Substitutions in a minibinder against HxsD

The binder covered a mostly helical surface of the bacterial His-Xaa-Ser system protein HxsD, where leucine, isoleucine and phenylalanine side chains lay among charged ones, with a loop at one end.

Target sequence: MTKTIHRDAERLVFQISKELYEKEAVFAAVYALSGECKNRIEPGPDESHVTVTLEPLTPLSEAELLHLEHRFLSGITDQQLRLDLERRFGPLRQLIVEHAFAPLAHLKEAVKKTIGRD

Starting binder, a three-helix design of 91 residues: SKFEEAKEEMLDALEELVEKIEKASPGNPKAGRKLKRKVKKLQEKFSEDFMEAVEALEEGDVDAVEELEELLDEFEDELREAFREYKEEMQ

This is the structural model for those sequences.
Amino acid sequence: MTKTIHRDAERLVFQISKELYEKEAVFAAVYALSGECKNRIEPGPDESHVTVTLEPLTPLSEAELLHLEHRFLSGITDQQLRLDLERRFGPLRQLIVEHAFAPLAHLKEAVKKTIGRD
Amino acid sequence: SKFEEAKEEMLDALEELVEKIEKASPGNPKAGRKLKRKVKKLQEKFSEDFMEAVEALEEGDVDAVEELEELLDEFEDELREAFREYKEEMQ
């Protein structure tokens, strides 16, 4: 279960479920905040989680912390969705590309065969 | 055809994705049902349009490859919008 496990003026700490979120999605979301926070991604309490720590560069109000928490949690969701959709669309997109290039590959081979009768 | 088979595999995988997302967020069943209904409508529209473009491709229409790519891009954008709306309702 993905949860915020600590919140105060100096840091937010999250446990992120690996079942729901891949490392790439978590890294991308954390990187997007690198101008506003020091950040760490560490192994979680077990192999099914990672721990993310965000330390704002200046102390934040409670409202600002809630906004940052929302932005981060929304961010990993958005990144994971992007990865999930890319993977599901990928095979069909690849088939379209392969079809587009198939006539060119046959033409190149036919020209080669016609010129070099050997 | 290979295009129809690949399309159906993609649509099946997307249904599985929707179920996974809904199970991860059980607190609003109404939002989940709305997401499923929206995605099903988008899939049906895409499936019809895609197969028409495949038919055009098989008949030698020179623009059919670009049409297929545009259909995939539009479908993906519509799905992202549907998931964004779901996320907002869950907040």
């Amino acid at each position: 279960m993905t949860k915020t496990i600590h919140r105060d003026a100096e840091r937010l700490v999250f446990q992120i479920s690996k079942e729901l979120y891949e490392k790439e999605a978590v890294f991308a979301a954390v990187y997007a905040l690198s101008g506003e926070c020091k950040n760490r991604i560490e192994p979680g309490p077990d192999e099914s989680h990672v721990t993310v720590t965000l330390e704002p560069l200046t102390p934040l109000s409670e409202a600002e912390l809630l906004h940052l928490e929302h932005r981060f949690l929304s961010g990993i969701t958005d990144q994971q969705l992007r990865l999930d959709l890319e993977r599901r669309f990928g095979p069909l997109r690849q088939l379209i590309v392969e079809h587009a290039f198939a006539p060119l590959a046959h033409l190149k081979e036919a020209v080669k065969k016609t010129i070099g009768r050997d | 055809s290979k295009f129809e088979e690949a399309k159906e595999e993609m649509l099946d995988a997307l249904e599985e994705l929707v179920e996974k997302i809904e199970k991860a967020s059980p607190g609003n069943p109404k939002a989940g049902r709305k997401l499923k209904r929206k995605v099903k409508k988008l899939q049906e529209k895409f499936s019809e349009d895609f197969m028409e473009a495949v038919e055009a491709l098989e008949e030698g229409d020179v623009d059919a490859v670009e049409e297929l790519e545009e259909l995939l891009d539009e479908f993906e954008d519509e799905l992202r919008e549907a998931f964004r709306e779901y996320k907002e309702e869950m907040q």

Every structure and effect on binding described here came from computation, not experiment. Each mutant was built from the best design so far and compared with it.

The first mutant changed K to E at position 2 and L to H at position 17, both in helix 1. K2 had grazed target L95, while L17 lay against target D84 and R88. The pair made a far poorer predicted binder. E2 settled against target L95 and H17 hydrogen-bonded to target D84, but binder L14 lost target R88 and F89. The hydrogen bond may not have repaid the lost nonpolar packing.

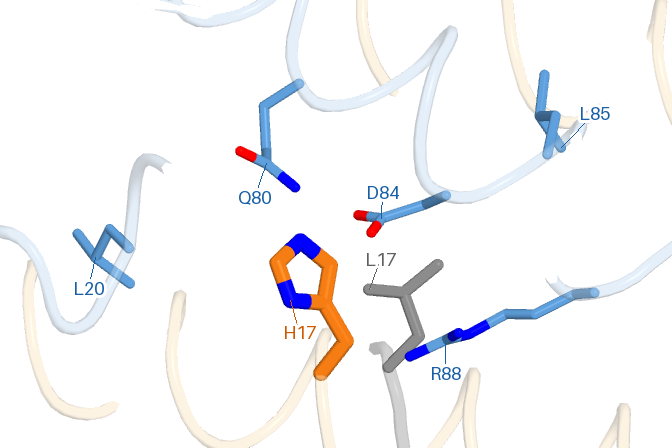
L to H at position 17 near target D84, L85 and R88, with the old side chain gray, the new one orange and target residues blue. In every panel, a dashed line is a polar contact in that particular model; the description keeps to bonds found in a majority of the models.

Next came A to V at position 13, in helix 1, and Q to A at position 91, the binder's tail. The old residues had only brushed target R88 and H70, respectively. In the model, these substitutions appeared to impair binding severely. No reliable complex emerged, and such faint original contacts did not explain why.

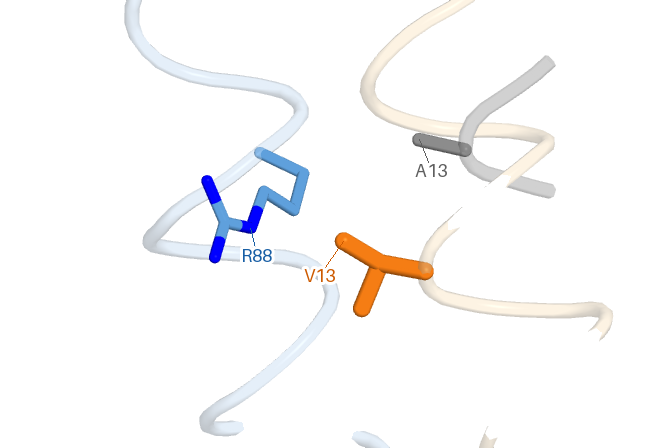
A to V at position 13, beside target R88.

Another mutant combined K to E at position 20, in helix 1, with F to L at position 83, in helix 3. K20 had skimmed target E19 and L20, and F83 rested on target L81. Predicted affinity fell sharply, and the binder could not be placed with confidence. A negative charge near target E19 might have been repelled, though the smaller leucine could also have contributed.

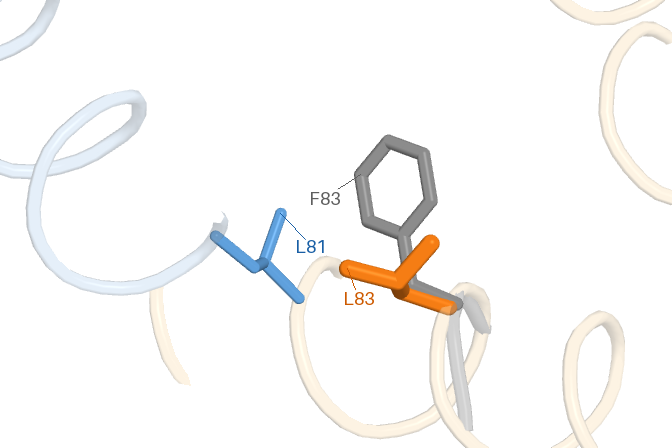
F to L at position 83, overlaid on the earlier pose beside target L81.

K to Y at position 20 was then paired with F to D at position 75, in helix 3, where the ring had met target F89. The computed result was much worse than the starting design, with no dependable binding arrangement. Burying a carboxylate in place of an aromatic ring is usually costly, which made D75 a plausible cause.

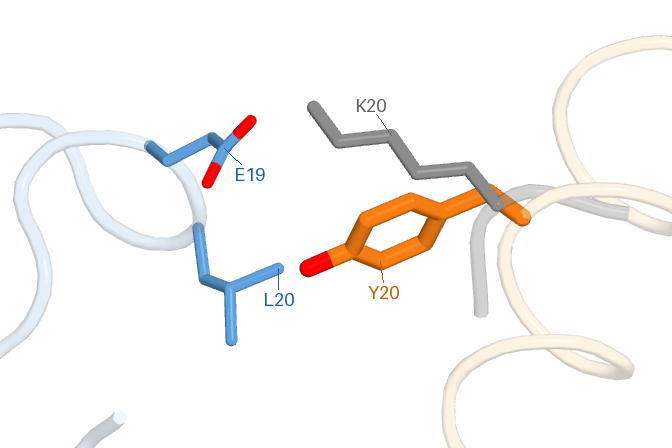
K to Y at position 20, overlaid on the earlier pose near target E19 and L20.

F to L at position 83, over target L81, returned alongside Q to N at position 91, at the fringe of target H70. The predicted complex was tighter, and this mutant became the best design so far. L83 kept target L81, while N91 had no lasting contact. Binder E76 and L79 reached target L85, and the salt bridge to target D78 passed from binder K87 to R84, although binder E69 lost target I96 and K87 lost a hydrogen bond to target S74. The smaller leucine may have let helix 3 settle differently. Its acceptance here also cast suspicion on E20 in the earlier pairing.

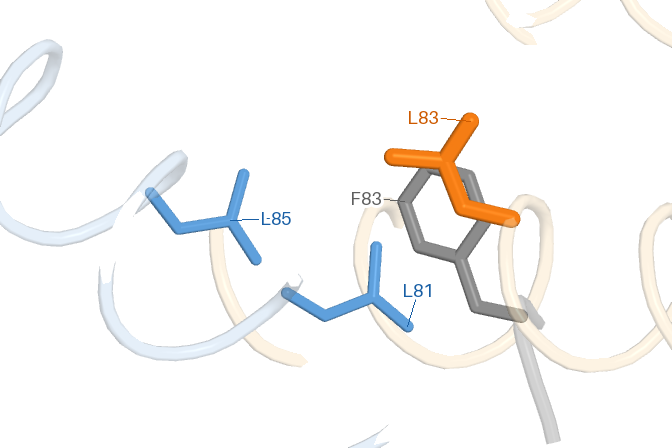
F to L at position 83, with target L81 and L85.

On this new background came K to M at position 2, near target L95, and D to S at position 73, in helix 3, where the aspartate had formed a salt bridge with target R93. The pair made an equivalent predicted binder and was not kept. M2 and S73 made only glancing contact with those partners. The bridge seemed dispensable, perhaps because binder E76 also paired with target R93.

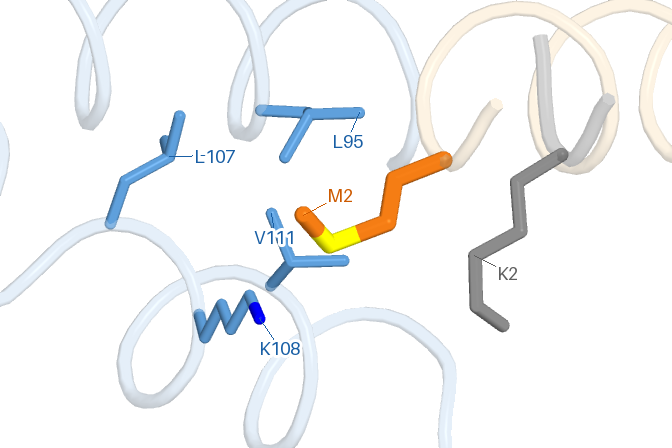
K to M at position 2, with target L95, L107, K108 and V111.

The next substitutions were F to Y at position 46, in helix 2, and V to M at position 65, in helix 3. F46 had lightly touched target L92, and V65 sat against target A100. They appeared to weaken modelled binding greatly, leaving the complex uncertain. A buried hydroxyl or a crowded methionine could have been responsible.

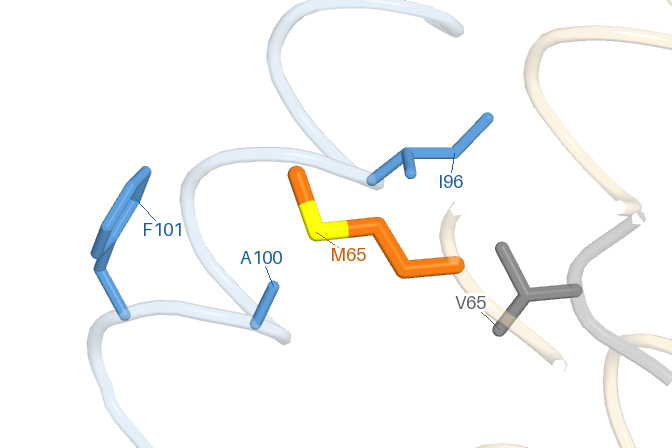
V to M at position 65, with target I96, A100 and F101.

Helix 1 then received A to F at position 6 and L to R at position 17. A6 had been just within reach of target L92 and L95, and L17 lay along target D84 and R88. Expected affinity dropped steeply, and no trustworthy structure resulted. The ring may have lacked room, while arginine brought a like charge toward target R88. Both polar replacements of L17 had now fared badly, though neither was tested alone.

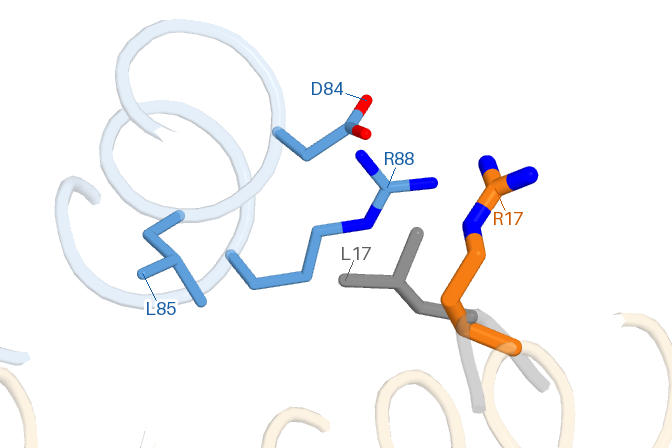
L to R at position 17, overlaid on the earlier pose near target D84, L85 and R88.

F to V at position 3 came with L to D at position 72. F3, in helix 1, had covered target L95, I96 and H99, while L72, in helix 3, nestled among target F89, L92, R93 and I96. Against the best design so far, the prediction was far worse, and the binder found no convincing placement. Shrinking one side chain and charging the other probably undermined this largely nonpolar patch.

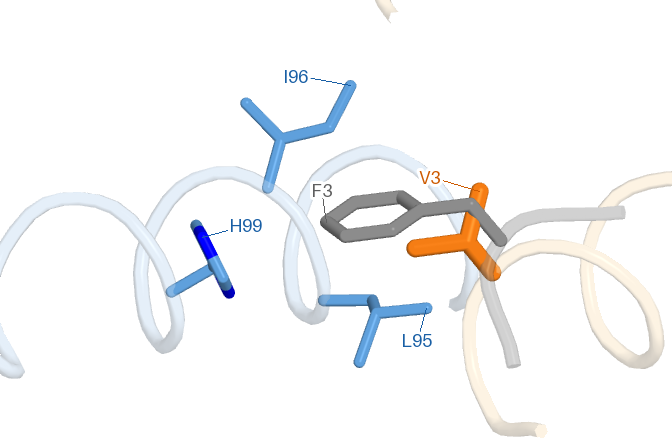
F to V at position 3, overlaid on the earlier pose with target L95, I96 and H99.

A to L at position 24, in helix 1, was combined with F to L at position 50, in helix 2. A24 had faced target L20, and F50 had leaned on target L92. The modelled complex was much weaker, its geometry unresolved. Leucine might have been too large at the first site or too small at the second.

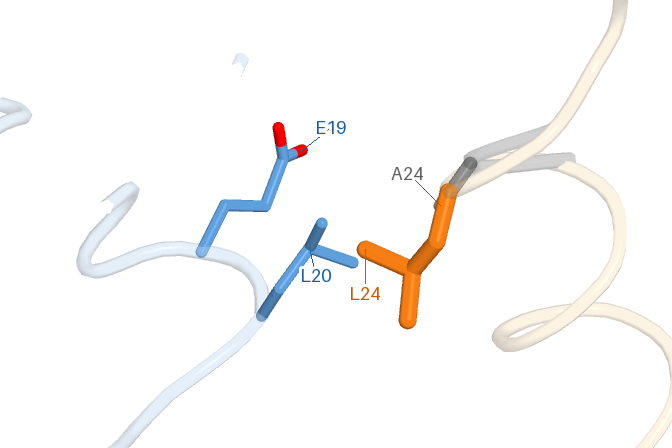
A to L at position 24, overlaid on the earlier pose near target E19 and L20.

K to E at position 2, at the edge of target L95, was tried with K to Y at position 87, in helix 3, where the lysine rested on target T77. These substitutions made a better predicted binder, which became the best design so far. E2 lay against target L95, while Y87 kept target T77 and reached the target's loop residues L20 and Y21. The ring's broad surface, spanning helix and loop, was a likely benefit, though its effect was not isolated. The result also pointed to H17 as the trouble in the first mutant.

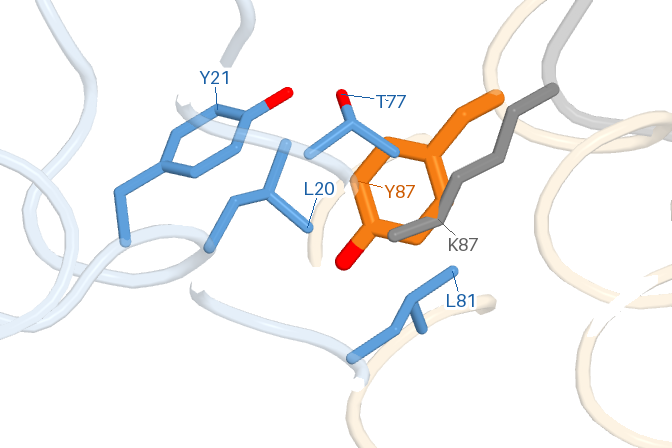
K to Y at position 87, with target L20, Y21, T77 and L81.

From there, E to I at position 2 and F to W at position 50 altered the residues meeting target L95 and L92, respectively. They appeared to have essentially no effect on predicted binding and were dropped. I2 retained target L95, and W50 kept target L92 while extending to I96. There was apparently room for a larger ring, but extra contact did not guarantee a gain.

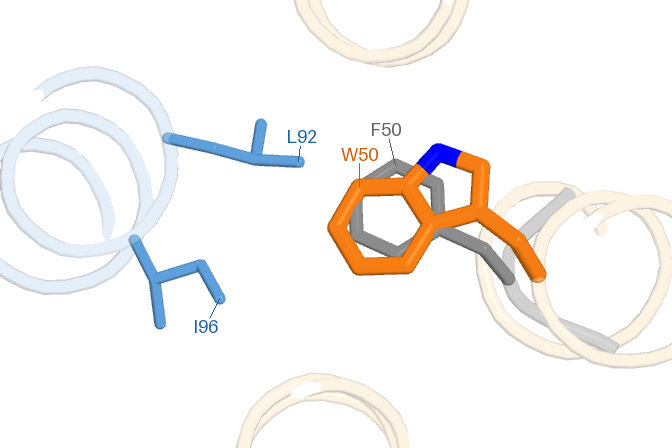
F to W at position 50, with target L92 and I96.

F to H at position 50, over target L92, accompanied L to I at position 83, over target L81. Computed affinity decreased. H50 made no consistent contact with the target, although binder F46 now met target L92, and I83 still touched target L81. Histidine, smaller and more polar than phenylalanine or tryptophan, probably suited this greasy spot less well.

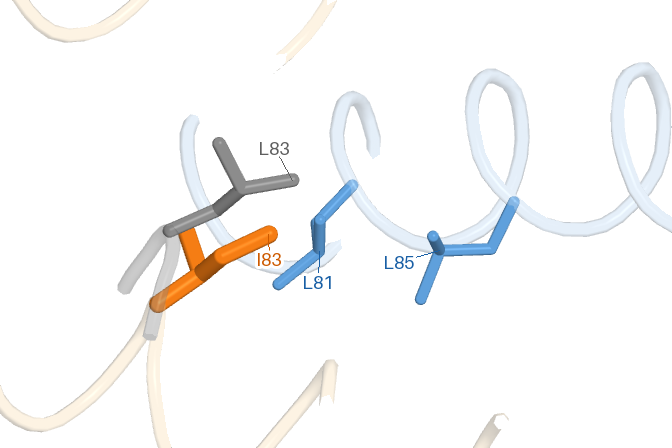
L to I at position 83, with target L81 and L85.

Helix 3 then took L to M at position 68 and L to I at position 72. L68 had contacted target I96, and L72 target F89, L92, R93 and I96. The prediction came out about level with the best design so far, which stayed in place. Both new residues kept the same partners, suggesting that nonpolar character and similar size mattered more here than exact shape.

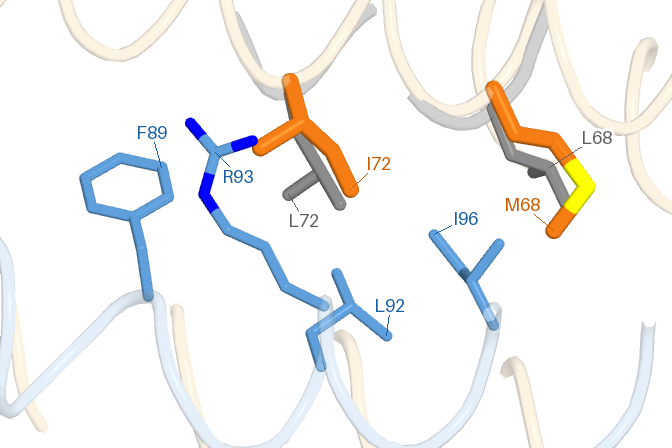
L to I at position 72 and L to M at position 68, with target F89, L92, R93 and I96.

L to F at position 83 was joined by Y to L at position 87. L83 had sat on target L81, and Y87 had spanned target L20, Y21 and T77. The predicted complex was weaker. F83 touched target L81 and L85, and L87 touched target T77 and L81, but position 87 no longer reached the loop. This supported a role for the tyrosine's reach, although restoring phenylalanine may also have cost something.

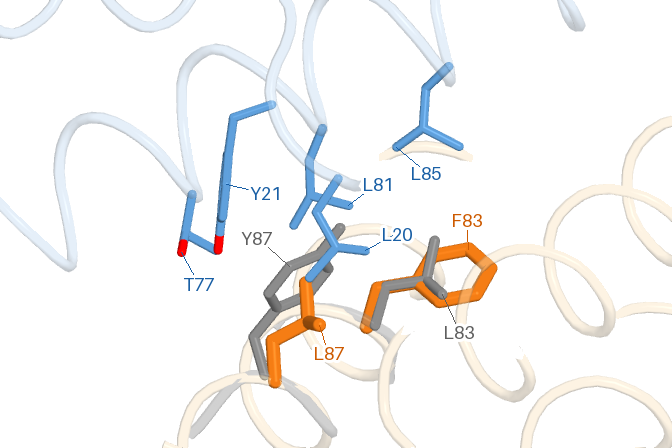
Y to L at position 87 and L to F at position 83, with target L20, Y21, T77, L81 and L85.

L to I at position 68, against target I96, was paired with L to K at position 79, where the helix 3 leucine had lain across target L85 and F89. This made a far poorer binder in the prediction, with no credible docked structure. A charge between nonpolar target residues was the likelier problem, though isoleucine's branching might also have fitted badly.

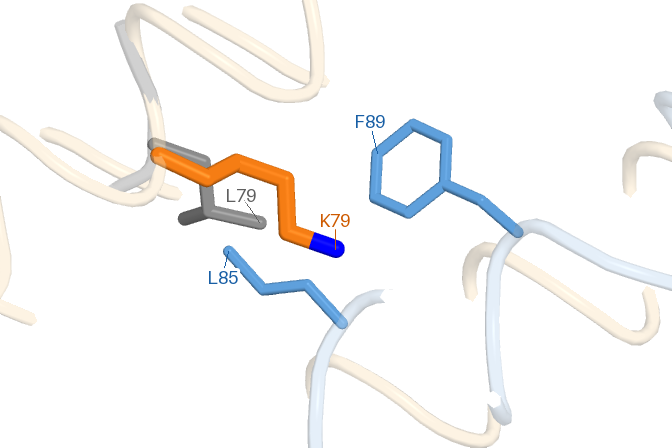
L to K at position 79, overlaid on the earlier pose with target L85 and F89.

The same leucines, facing target I96 and target L85 and F89, were also changed from L to M at position 68 and L to V at position 79. Modelled binding appeared essentially unchanged, and the mutant was not adopted. M68 held target I96, while V79 only grazed its partners. Binder F50 and E69 gained target I96 as binder L72 lost it, and binder K20 came near the like charge of target R88. Position 79 seemed to tolerate looser packing more readily than a charge.

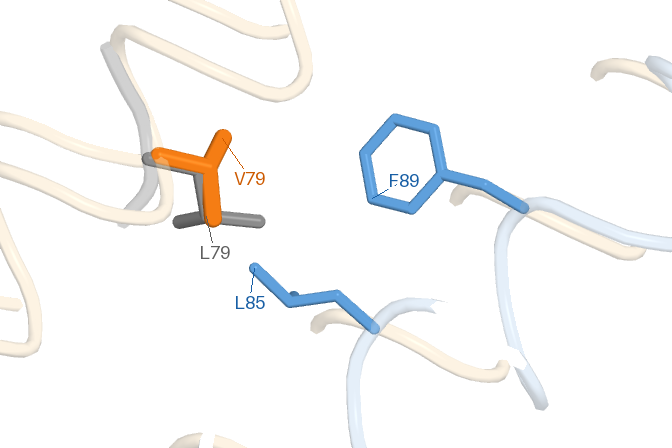
L to V at position 79, with target L85 and F89.

A to L at position 24 was tried with L to F at position 68. A24 had by now lain against target E19 as well as L20, and L68 against target I96. Predicted affinity decreased greatly, and the binder's position was left in doubt. Both mutants carrying L24 had fared badly, suggesting little room beside the target loop, but the rigid ring at position 68 could also have caused crowding.

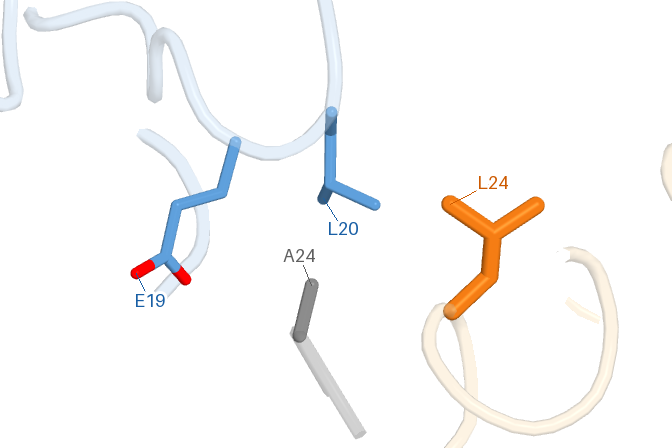
A to L at position 24, overlaid on the earlier pose beside target E19 and L20.

The best design overall therefore carried K to E at position 2, F to L at position 83, K to Y at position 87 and Q to N at position 91. It was predicted to bind far better than the starting design, with a confidently modelled interface.

Final sequence: SEFEEAKEEMLDALEELVEKIEKASPGNPKAGRKLKRKVKKLQEKFSEDFMEAVEALEEGDVDAVEELEELLDEFEDELREALREYYEEMN

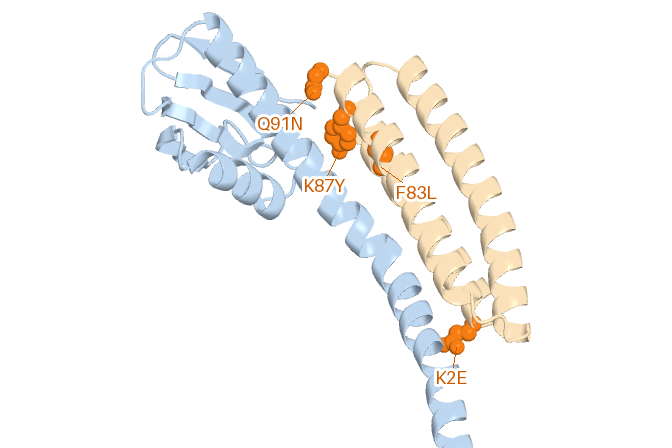
The final complex, with the target pale blue, the binder pale orange and the side chains that differ from the start as orange spheres.

Since substitutions always came in pairs, preferences at single positions remained inferences. The predictions favored a continuous nonpolar face along target L81, L85, F89, L92, L95 and I96. Binder F3, M10, L14 and F75 supplied part of it, together with a large nonpolar ring at position 50, leucine or methionine at 68, leucine or isoleucine at 72, and leucine or valine at 79. They also favored leucine at 17 beside target D84 and R88, leucine at 83 over target L81, and tyrosine at 87 linking target T77 to the L20 and Y21 loop. Salt bridges from binder E76 to target R93 and binder R84 to target D78 bordered this face, while positions 2 and 73 seemed permissive.

The predictions argued against charges at binder positions 72, 75 and 79, polar residues at 17 and 50, and replacing K20. They also favored keeping the side chains at 6, 13, 24 and 65 small, as added bulk there appeared only in mutants with much weaker computed binding.